The target is a cupin type-2 domain-containing protein from Endocarpon pusillum: MALPPAVHRIVTGHNSEGKAIIESDTKLTPLNPYTNAPLTSDSSDPFAFAVVHRTSGFPASNTEPPIEYHGKKMSLEDKVGTTCRIVDFPPIKLGEGGKLPEGFMHRTQSLDFGVVLKGRIMLELDDGVETEVEEGAVVVQRGTIHAWKNVSNEICRMLFVLVPAEKVKNESTGEYLEITPTPQLLDDETK

The starting binder is a nanobody: EVQLVESGGGLVQTGGSLRLSCTASGSISRFYIMGWYRQVPGTQYELVAGIFRDGSTNYEDSVKGRFTISRDNAKNTLYLQMNSLKPEDTGMYYCAGFGSRKRGSSWGQGTQVTVSS

The two are predicted to dock like this:
């Protein structure tokens, strides 16, 4: 399979006199968050991502110089505000009967804006509800449990912006819907 | 809900051809993608050839130029024409469809393709 190009990222900011400037202009190679290695053409990795930008609070502060998170261990002690990621999804390898690998469905405590930049992908929700998401489509994920399934033979690249959100309350039970931990990403030693 | 039944597998010599068919119990036009999957080492399935609702096709690199996927929505049938077969094409081939509605995915029971050297 063909690998997508590195992500071109331009970050603006202010000089000591308050004038708008280019803070950085660089290229990011998406990395497997568990191994910190890029995808290969024969990759069995589930995905790779580039951390485009991340704030440490909400509302965001644009006064302090930006902190580079790409390629670094993320800690549970970080104050995560808004996160912008680009994710490369290789073709998914399904189990018997088309079943997803265990732990593939997940929920985050955020409002997510997702856009397909290249390729196409399937979004799965509860009870087998699925929908196609073609190149240029926008998904607004309102704290829903979901999986991204690339059932094609090509890498799908998506942009995501995750905004902090309140937990979702189940009206019938009065309980908050559970947030899915990702043990490998939430390990104190690696995050 | 939609049942898929494969046929056309068998034993063939290197360089030979086979044509796989997959007949559905209902409309196949509902699927976002239909395709042929084969089991790779370690129990996982990978898409060999797929056809999207819009008619566009995808192929695994190792079969491109040798395999042709097609479908006939009026007959609810998916086809895979397999030419210039190689021993590495040996495997169990499954017809599958993935859709955009509740419980929209379906798998067949598989058909064996064996390519002798």
């Amino acid at each position: 399979m063909a690998l997508p190009p590195a992500v071109h990222r331009i970050v603006t900011g202010h000089n000591s006199e308050g004038k708008a400037i280019i803070e950085s202009d660089t290229k990011l190679t998406p990395l497997n968050p568990y191994t910190n290695a890029p995808l290969t053409s024969d990759s069995s990795d589930p995905f790779a991502f580039a951390v485009v930008h991340r704030t440490s609070g909400f509302p965001a502060s644009n006064t302090e110089p930006p902190i580079e998170y790409h390629g670094k261990k993320m800690s549970l002690e970080d104050k995560v505000g808004t996160t912008c990621r680009i994710v490369d999804f290789p073709p998914i390898k399904l189990g018997e009967g088309g079943k997803l690998p265990e732990g593939f469905m997940h929920r985050t405590q955020s409002l997510d804006f997702g856009v397909v930049l290249k390729g196409r992908i399937m979004l799965e929700l509860d009870d087998g509800v699925e929908t196609e998401v073609e190149e240029g489509a926008v998904v607004v994920q309102r704290g829903t449990i979901h999986a991204w399934k690339n059932v094609s033979n090509e890498i799908c690249r998506m942009l995501f912006v995750l905004v902090p959100a309140e937990k979702v309350k189940n009206e019938s039970t009065g309980e908050y819907l559970e947030i899915t931990p990702t043990p490998q990403l939430l390990d104190d030693e690696t995050k | 809900e939609v049942q898929l039944v494969e046929s056309g597998g068998g034993l063939v010599q290197t360089g030979g051809s086979l044509r796989l068919s997959c007949t559905a119990s209902g409309s196949i036009s509902r699927f976002y993608i239909m395709g042929w999957y084969r089991q790779v080492p370690g129990t996982q399935y990978e898409l060999v050839a797929g056809i999207f609702r819009d008619g566009s096709t995808n192929y695994e690199d190792s079969v491109k130029g040798r395999f042709t996927i097609s479908r006939d929505n009026a007959k609810n049938t998916l086809y895979l024409q397999m030419n210039s077969l190689k021993p590495e094409d040996t495997g169990m081939y499954y017809c599958a469809g993935f859709g955009s509605r509740k419980r929209g995915s379906s798998w067949g029971q598989g058909t064996q393709v064996t390519v002798s050297s």

The site combines strands and loops. The nanobody's CDR1 and CDR2 loops meet target Arg120, Met122, Glu132 and Val151 to Asn153, while its framework lies along target Lys93 to Gly98. Numbering runs sequentially along each chain rather than following an antibody scheme, and every substitution is in the binder. All structures and binding effects here are computed, not measured.

What happens when Ser56→Val in CDR2 is paired with Arg101→Gly in CDR3? The calculation strongly favors this variant, which becomes the working design. Val56 rests against target Arg120, where serine made a hydrogen bond. Arg101 only grazed target Gly128 and Glu130, whereas Gly101 forms a backbone-to-backbone hydrogen bond with Glu130, and binder Ser100 gains a bond to the backbone of target Glu132. Glycine may let the loop settle against this strand, though neither substitution is tested alone.

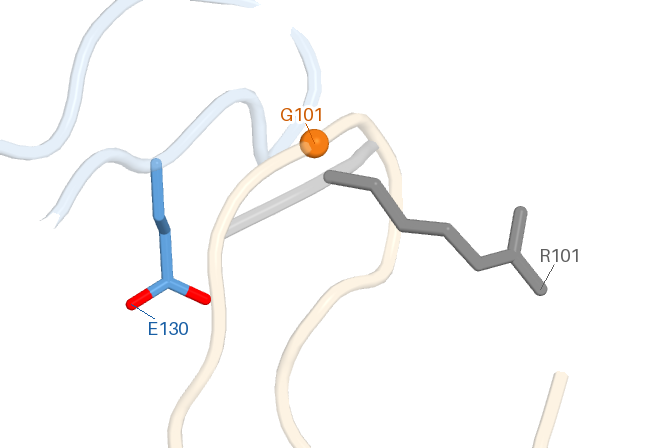
Arg101→Gly beside target Glu130, with the old side chain gray, the new one orange and target residues blue, as in all close-ups. Throughout, dashed lines are the polar contacts of just the one model drawn; some don't hold up in repeat predictions, and the text doesn't count them.

How does Phe52→Val in CDR2 fare? It is predicted to diminish binding greatly and is dropped. Phenylalanine touches both Arg120 and Ser152 of the target, but valine keeps only Arg120. The salt bridge from binder Asp54 to that arginine also disappears, suggesting that the ring supports its neighbors.

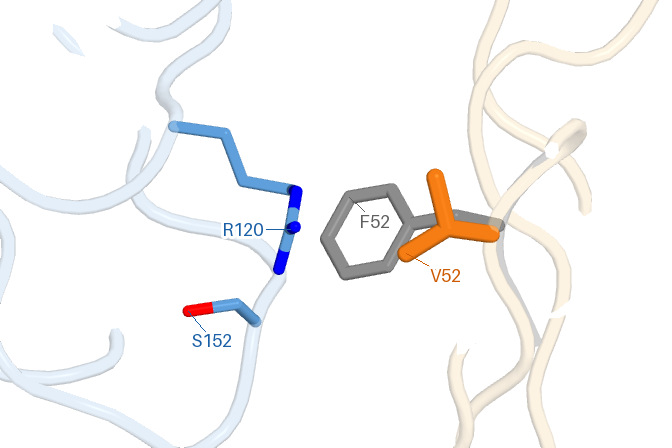
Phe52→Val with target Arg120 and Ser152.

What about Phe52→Tyr? This variant comes out behind in the prediction, so phenylalanine stays. Tyrosine still lies against target Arg120 but loses Ser152. The ring is retained, so the added hydroxyl may be what fits poorly.

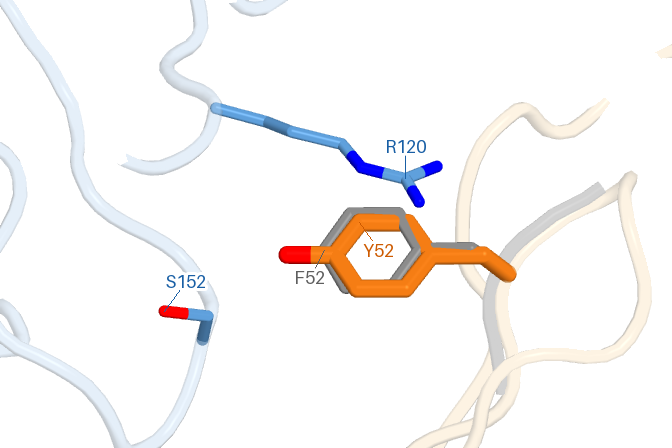
Phe52→Tyr with target Arg120 and Ser152.

What follows from Asp54→Glu with Tyr59→Trp, both in CDR2? The variant is far less likely to bind, by the model, and is set aside. Asp54 forms a salt bridge with target Arg120, and Tyr59 only brushes target Asn153. Glutamate keeps the charge with a longer reach and tryptophan adds bulk, but the variant cannot be placed reliably, so contacts cannot show which matters.

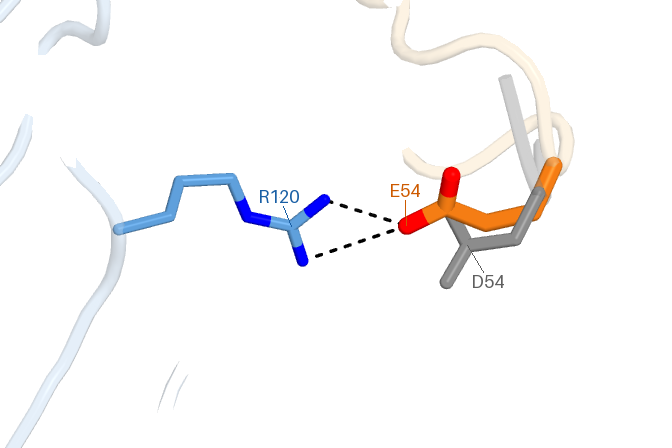
Asp54→Glu with target Arg120.

How does the prediction respond to Ser100→Lys in CDR3? Lysine is expected to enhance affinity and joins the working design. Serine's hydrogen bond to the backbone of target Glu132 gives way to packing against target Thr131, and the backbone of binder Tyr59 gains a bond to target Asn153. A long, positive side chain plausibly suits this acidic strand, although no salt bridge appears.

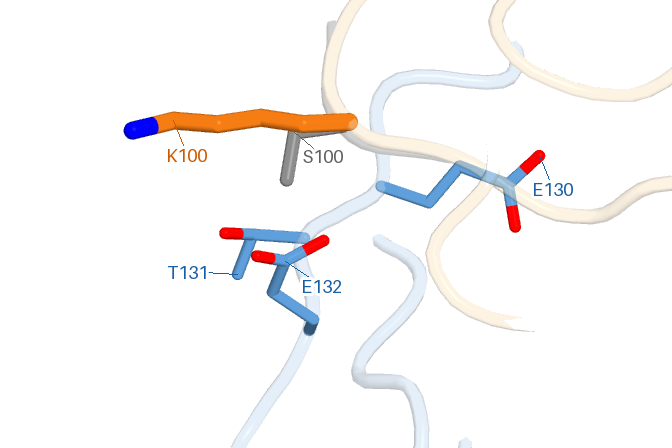
Ser100→Lys with target Glu130, Thr131 and Glu132.

What is the effect of Tyr32→Trp in CDR1 together with Val56→Asp? The pair is predicted to boost binding, and both are carried forward. Tryptophan keeps tyrosine's contacts with target Arg120, Met122 and Glu132, extends to Ile121, and hydrogen-bonds to Glu134. Asp56 replaces valine's packing on target Arg120 with a salt bridge. Broader coverage and matched charge could both contribute, apparently outweighing the lost bonds from the backbones of binder Leu47 and Tyr59 to target Asn153.

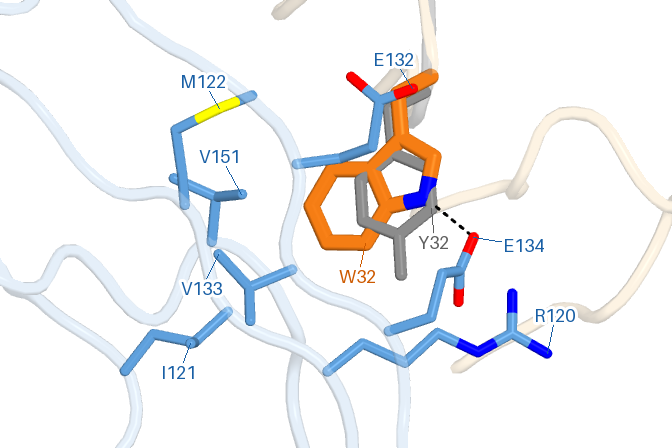
Tyr32→Trp with target residues including Arg120, Ile121, Met122, Glu132 and Glu134.

Where does Trp32→Asn leave the design? It falls far behind in the prediction, and tryptophan is kept. The model finds no dependable binding arrangement. Asparagine can form hydrogen bonds, but is probably too small to cover the target surface that the indole ring spans, from Arg120 to Glu134.

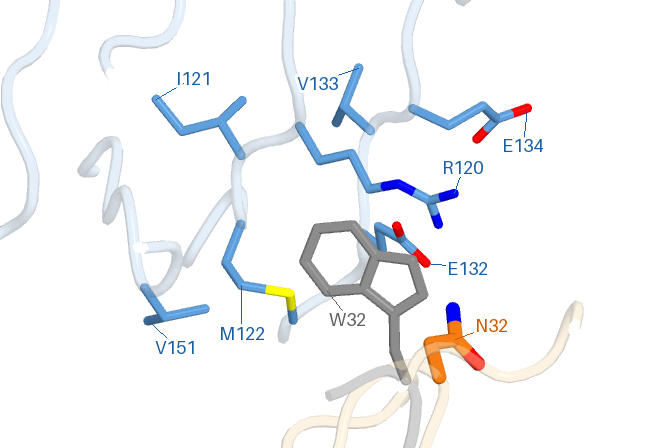
Trp32→Asn with target residues including Arg120, Met122, Glu132 and Glu134.

Suppose Trp32→Tyr and Asp56→Ser are made together: what then? The calculation strongly disfavors the pair, and neither is adopted. Tyr32 touches target Met122, Thr131 and Glu132, but gives up Arg120, Ile121 and Glu134. Ser56 offers target Arg120 a hydrogen bond in place of a salt bridge. Both changes loosen the hold on that arginine, which may explain the result.

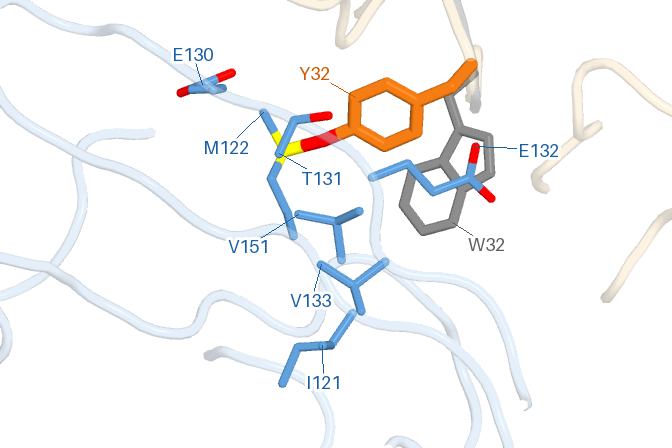
Trp32→Tyr with target residues including Ile121, Met122, Thr131 and Glu132.

How do Ile33→Val in CDR1 and Lys102→Arg in CDR3 perform? Together they are expected to reduce affinity, so the working design stands. Valine still touches target Val151, though with a smaller hydrophobic side chain. Lys102 lies against target Val129, while arginine only skims Asp127, Gly128 and Val129. Looser packing at either position could be responsible.

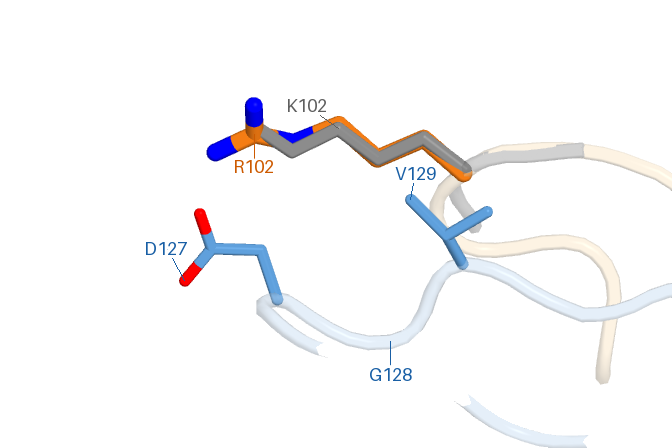
Lys102→Arg with target Asp127, Gly128 and Val129.

What comes of Arg53→Asn and Asn58→Asp in CDR2? Binding is predicted to diminish sharply, and the variant is discarded. Asn53 makes no lasting contact where arginine had a salt bridge with target Glu132. Asp58 keeps a hydrogen bond to the backbone of target Asn153, but loses the bond to its side chain and the contact with Ser152, and brings negative charge near target Glu154. Lost attraction and added repulsion probably outweigh the new CDR3 contacts that appear.

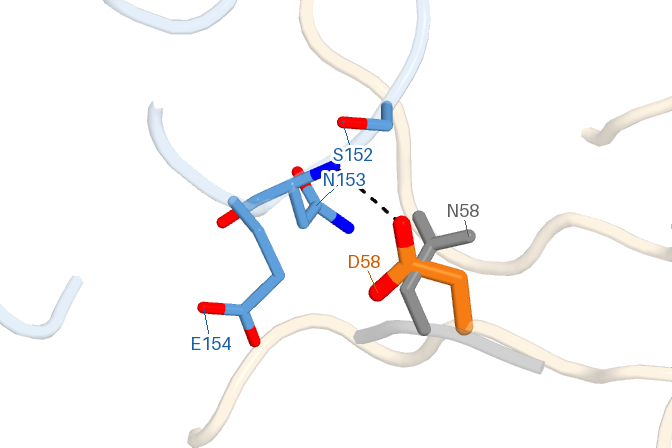
Asn58→Asp with target Ser152, Asn153 and Glu154.

What does the model make of Lys100→Ile with Gly101→Pro? It rates this variant much less likely to bind, and neither change is kept. In the working design, Lys100 lies along target Thr131 and Glu132, and Gly101 bonds to the backbone of target Glu130. Isoleucine removes a charge, while proline restricts the backbone and lacks an amide hydrogen to donate. Either might unseat the loop, but with no trustworthy modelled complex this remains inference.

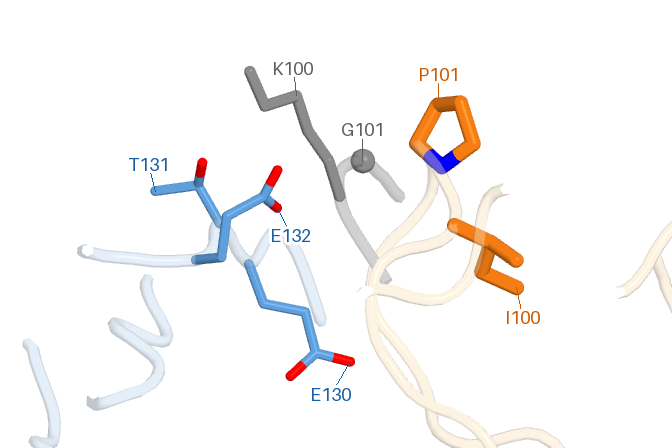
Lys100→Ile and Gly101→Pro, laid onto the earlier design's pose, with target Glu130, Thr131 and Glu132.

What results from Trp32→Lys? It is heavily disfavored by the calculation, so tryptophan remains. No convincing complex emerges. Lysine could in principle pair with target Glu132 or Glu134, but it lacks a broad ring and would sit near the positive target Arg120. As with asparagine, the missing surface is a likely cause.

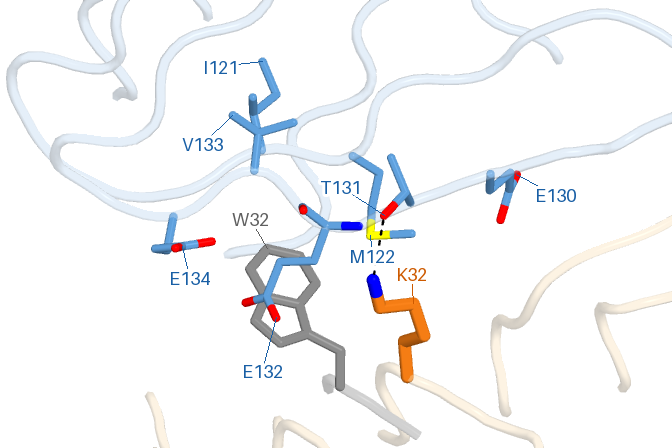
Trp32→Lys with target residues including Met122, Glu132 and Glu134.

How does Phe52→Met fare alongside Gly104→Asn in CDR3? The variant comes out far behind in the prediction and is not retained. Its placement is too uncertain to read contacts from. Flexible methionine may substitute poorly for the ring against target Arg120 and Ser152. Gly104 has no steady target contact, but replacing it could alter the loop's shape.

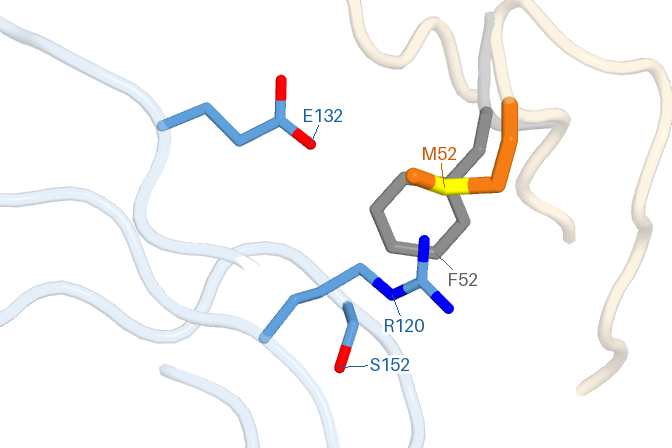
Phe52→Met with target Arg120, Glu132 and Ser152.

What happens with Phe98→Leu in CDR3? A large reduction in affinity is expected, and phenylalanine is kept. The ring spans target Leu94 and Val151, whereas leucine reaches only Val151. Hydrogen bonds from binder Tyr45 to target Glu96 and from binder Asn58 to the side chain of target Asn153 also vanish. This hydrophobic patch seems to need the larger side chain.

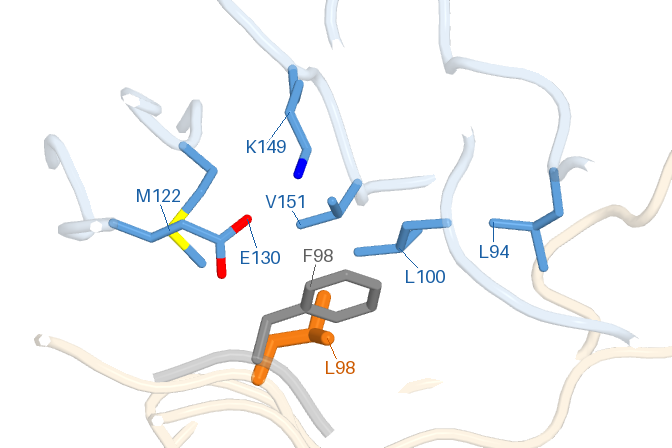
Phe98→Leu with target residues including Leu94, Met122 and Val151.

What about Asn58→Phe combined with Lys102→Arg? The pair is strongly disfavored by the calculation and leaves the working design unchanged. Phe58 still lies against target Ser152 and Asn153, but cannot make asparagine's hydrogen bonds. Arg102 keeps the contact with target Val129, while binder Trp32 loses hold of target Glu134. The missing polar bonds are a plausible cause, though the arginine may share responsibility.

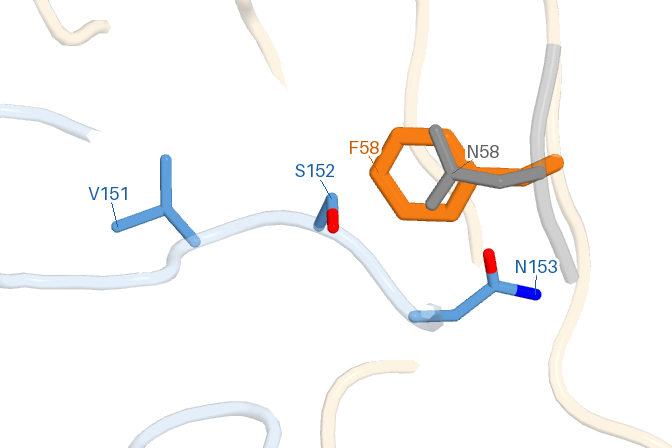
Asn58→Phe with target Val151, Ser152 and Asn153.

The best design overall carries Tyr32→Trp, Ser56→Asp, Ser100→Lys and Arg101→Gly. It has a confidently modelled interface and is predicted to bind far better than the starting nanobody: EVQLVESGGGLVQTGGSLRLSCTASGSISRFWIMGWYRQVPGTQYELVAGIFRDGDTNYEDSVKGRFTISRDNAKNTLYLQMNSLKPEDTGMYYCAGFGKGKRGSSWGQGTQVTVSS

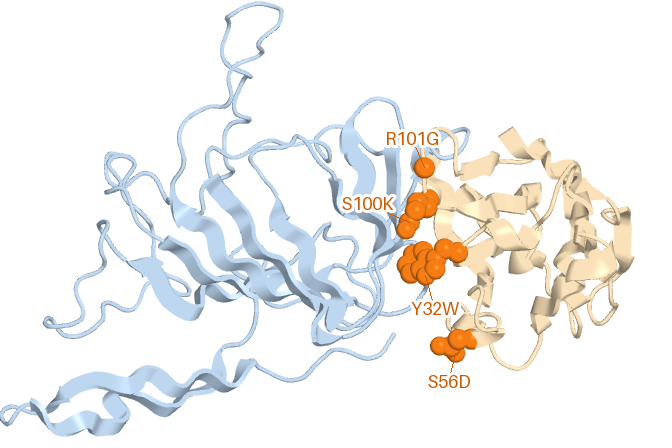
The final complex, with the target pale blue, the binder pale orange and the side chains that differ from the start as orange spheres.

Against this target, the predictions favor aromatic packing bordered by matched charges. On the binder, that means tryptophan at 32 over target Arg120 to Met122 and Glu134, phenylalanine at 52 across target Arg120 and Ser152, and phenylalanine at 98 across target Leu94 and Val151. Lysine at 100 is favored along target Thr131 and Glu132.

With less certainty, because they change only in pairs, the predictions support binder Asp54 and Asp56 facing target Arg120, Arg53 facing target Glu132, Asn58 bonding to target Asn153, and Gly101 against the backbone of target Glu130. Binder Gln44 to Leu47 and Trp107 also contact the target but are never varied. The calculations argue against shrinking the key rings or adding a hydroxyl at 52 and, more tentatively, against proline at 101, arginine at 102, and an acidic or nonpolar side chain at 58.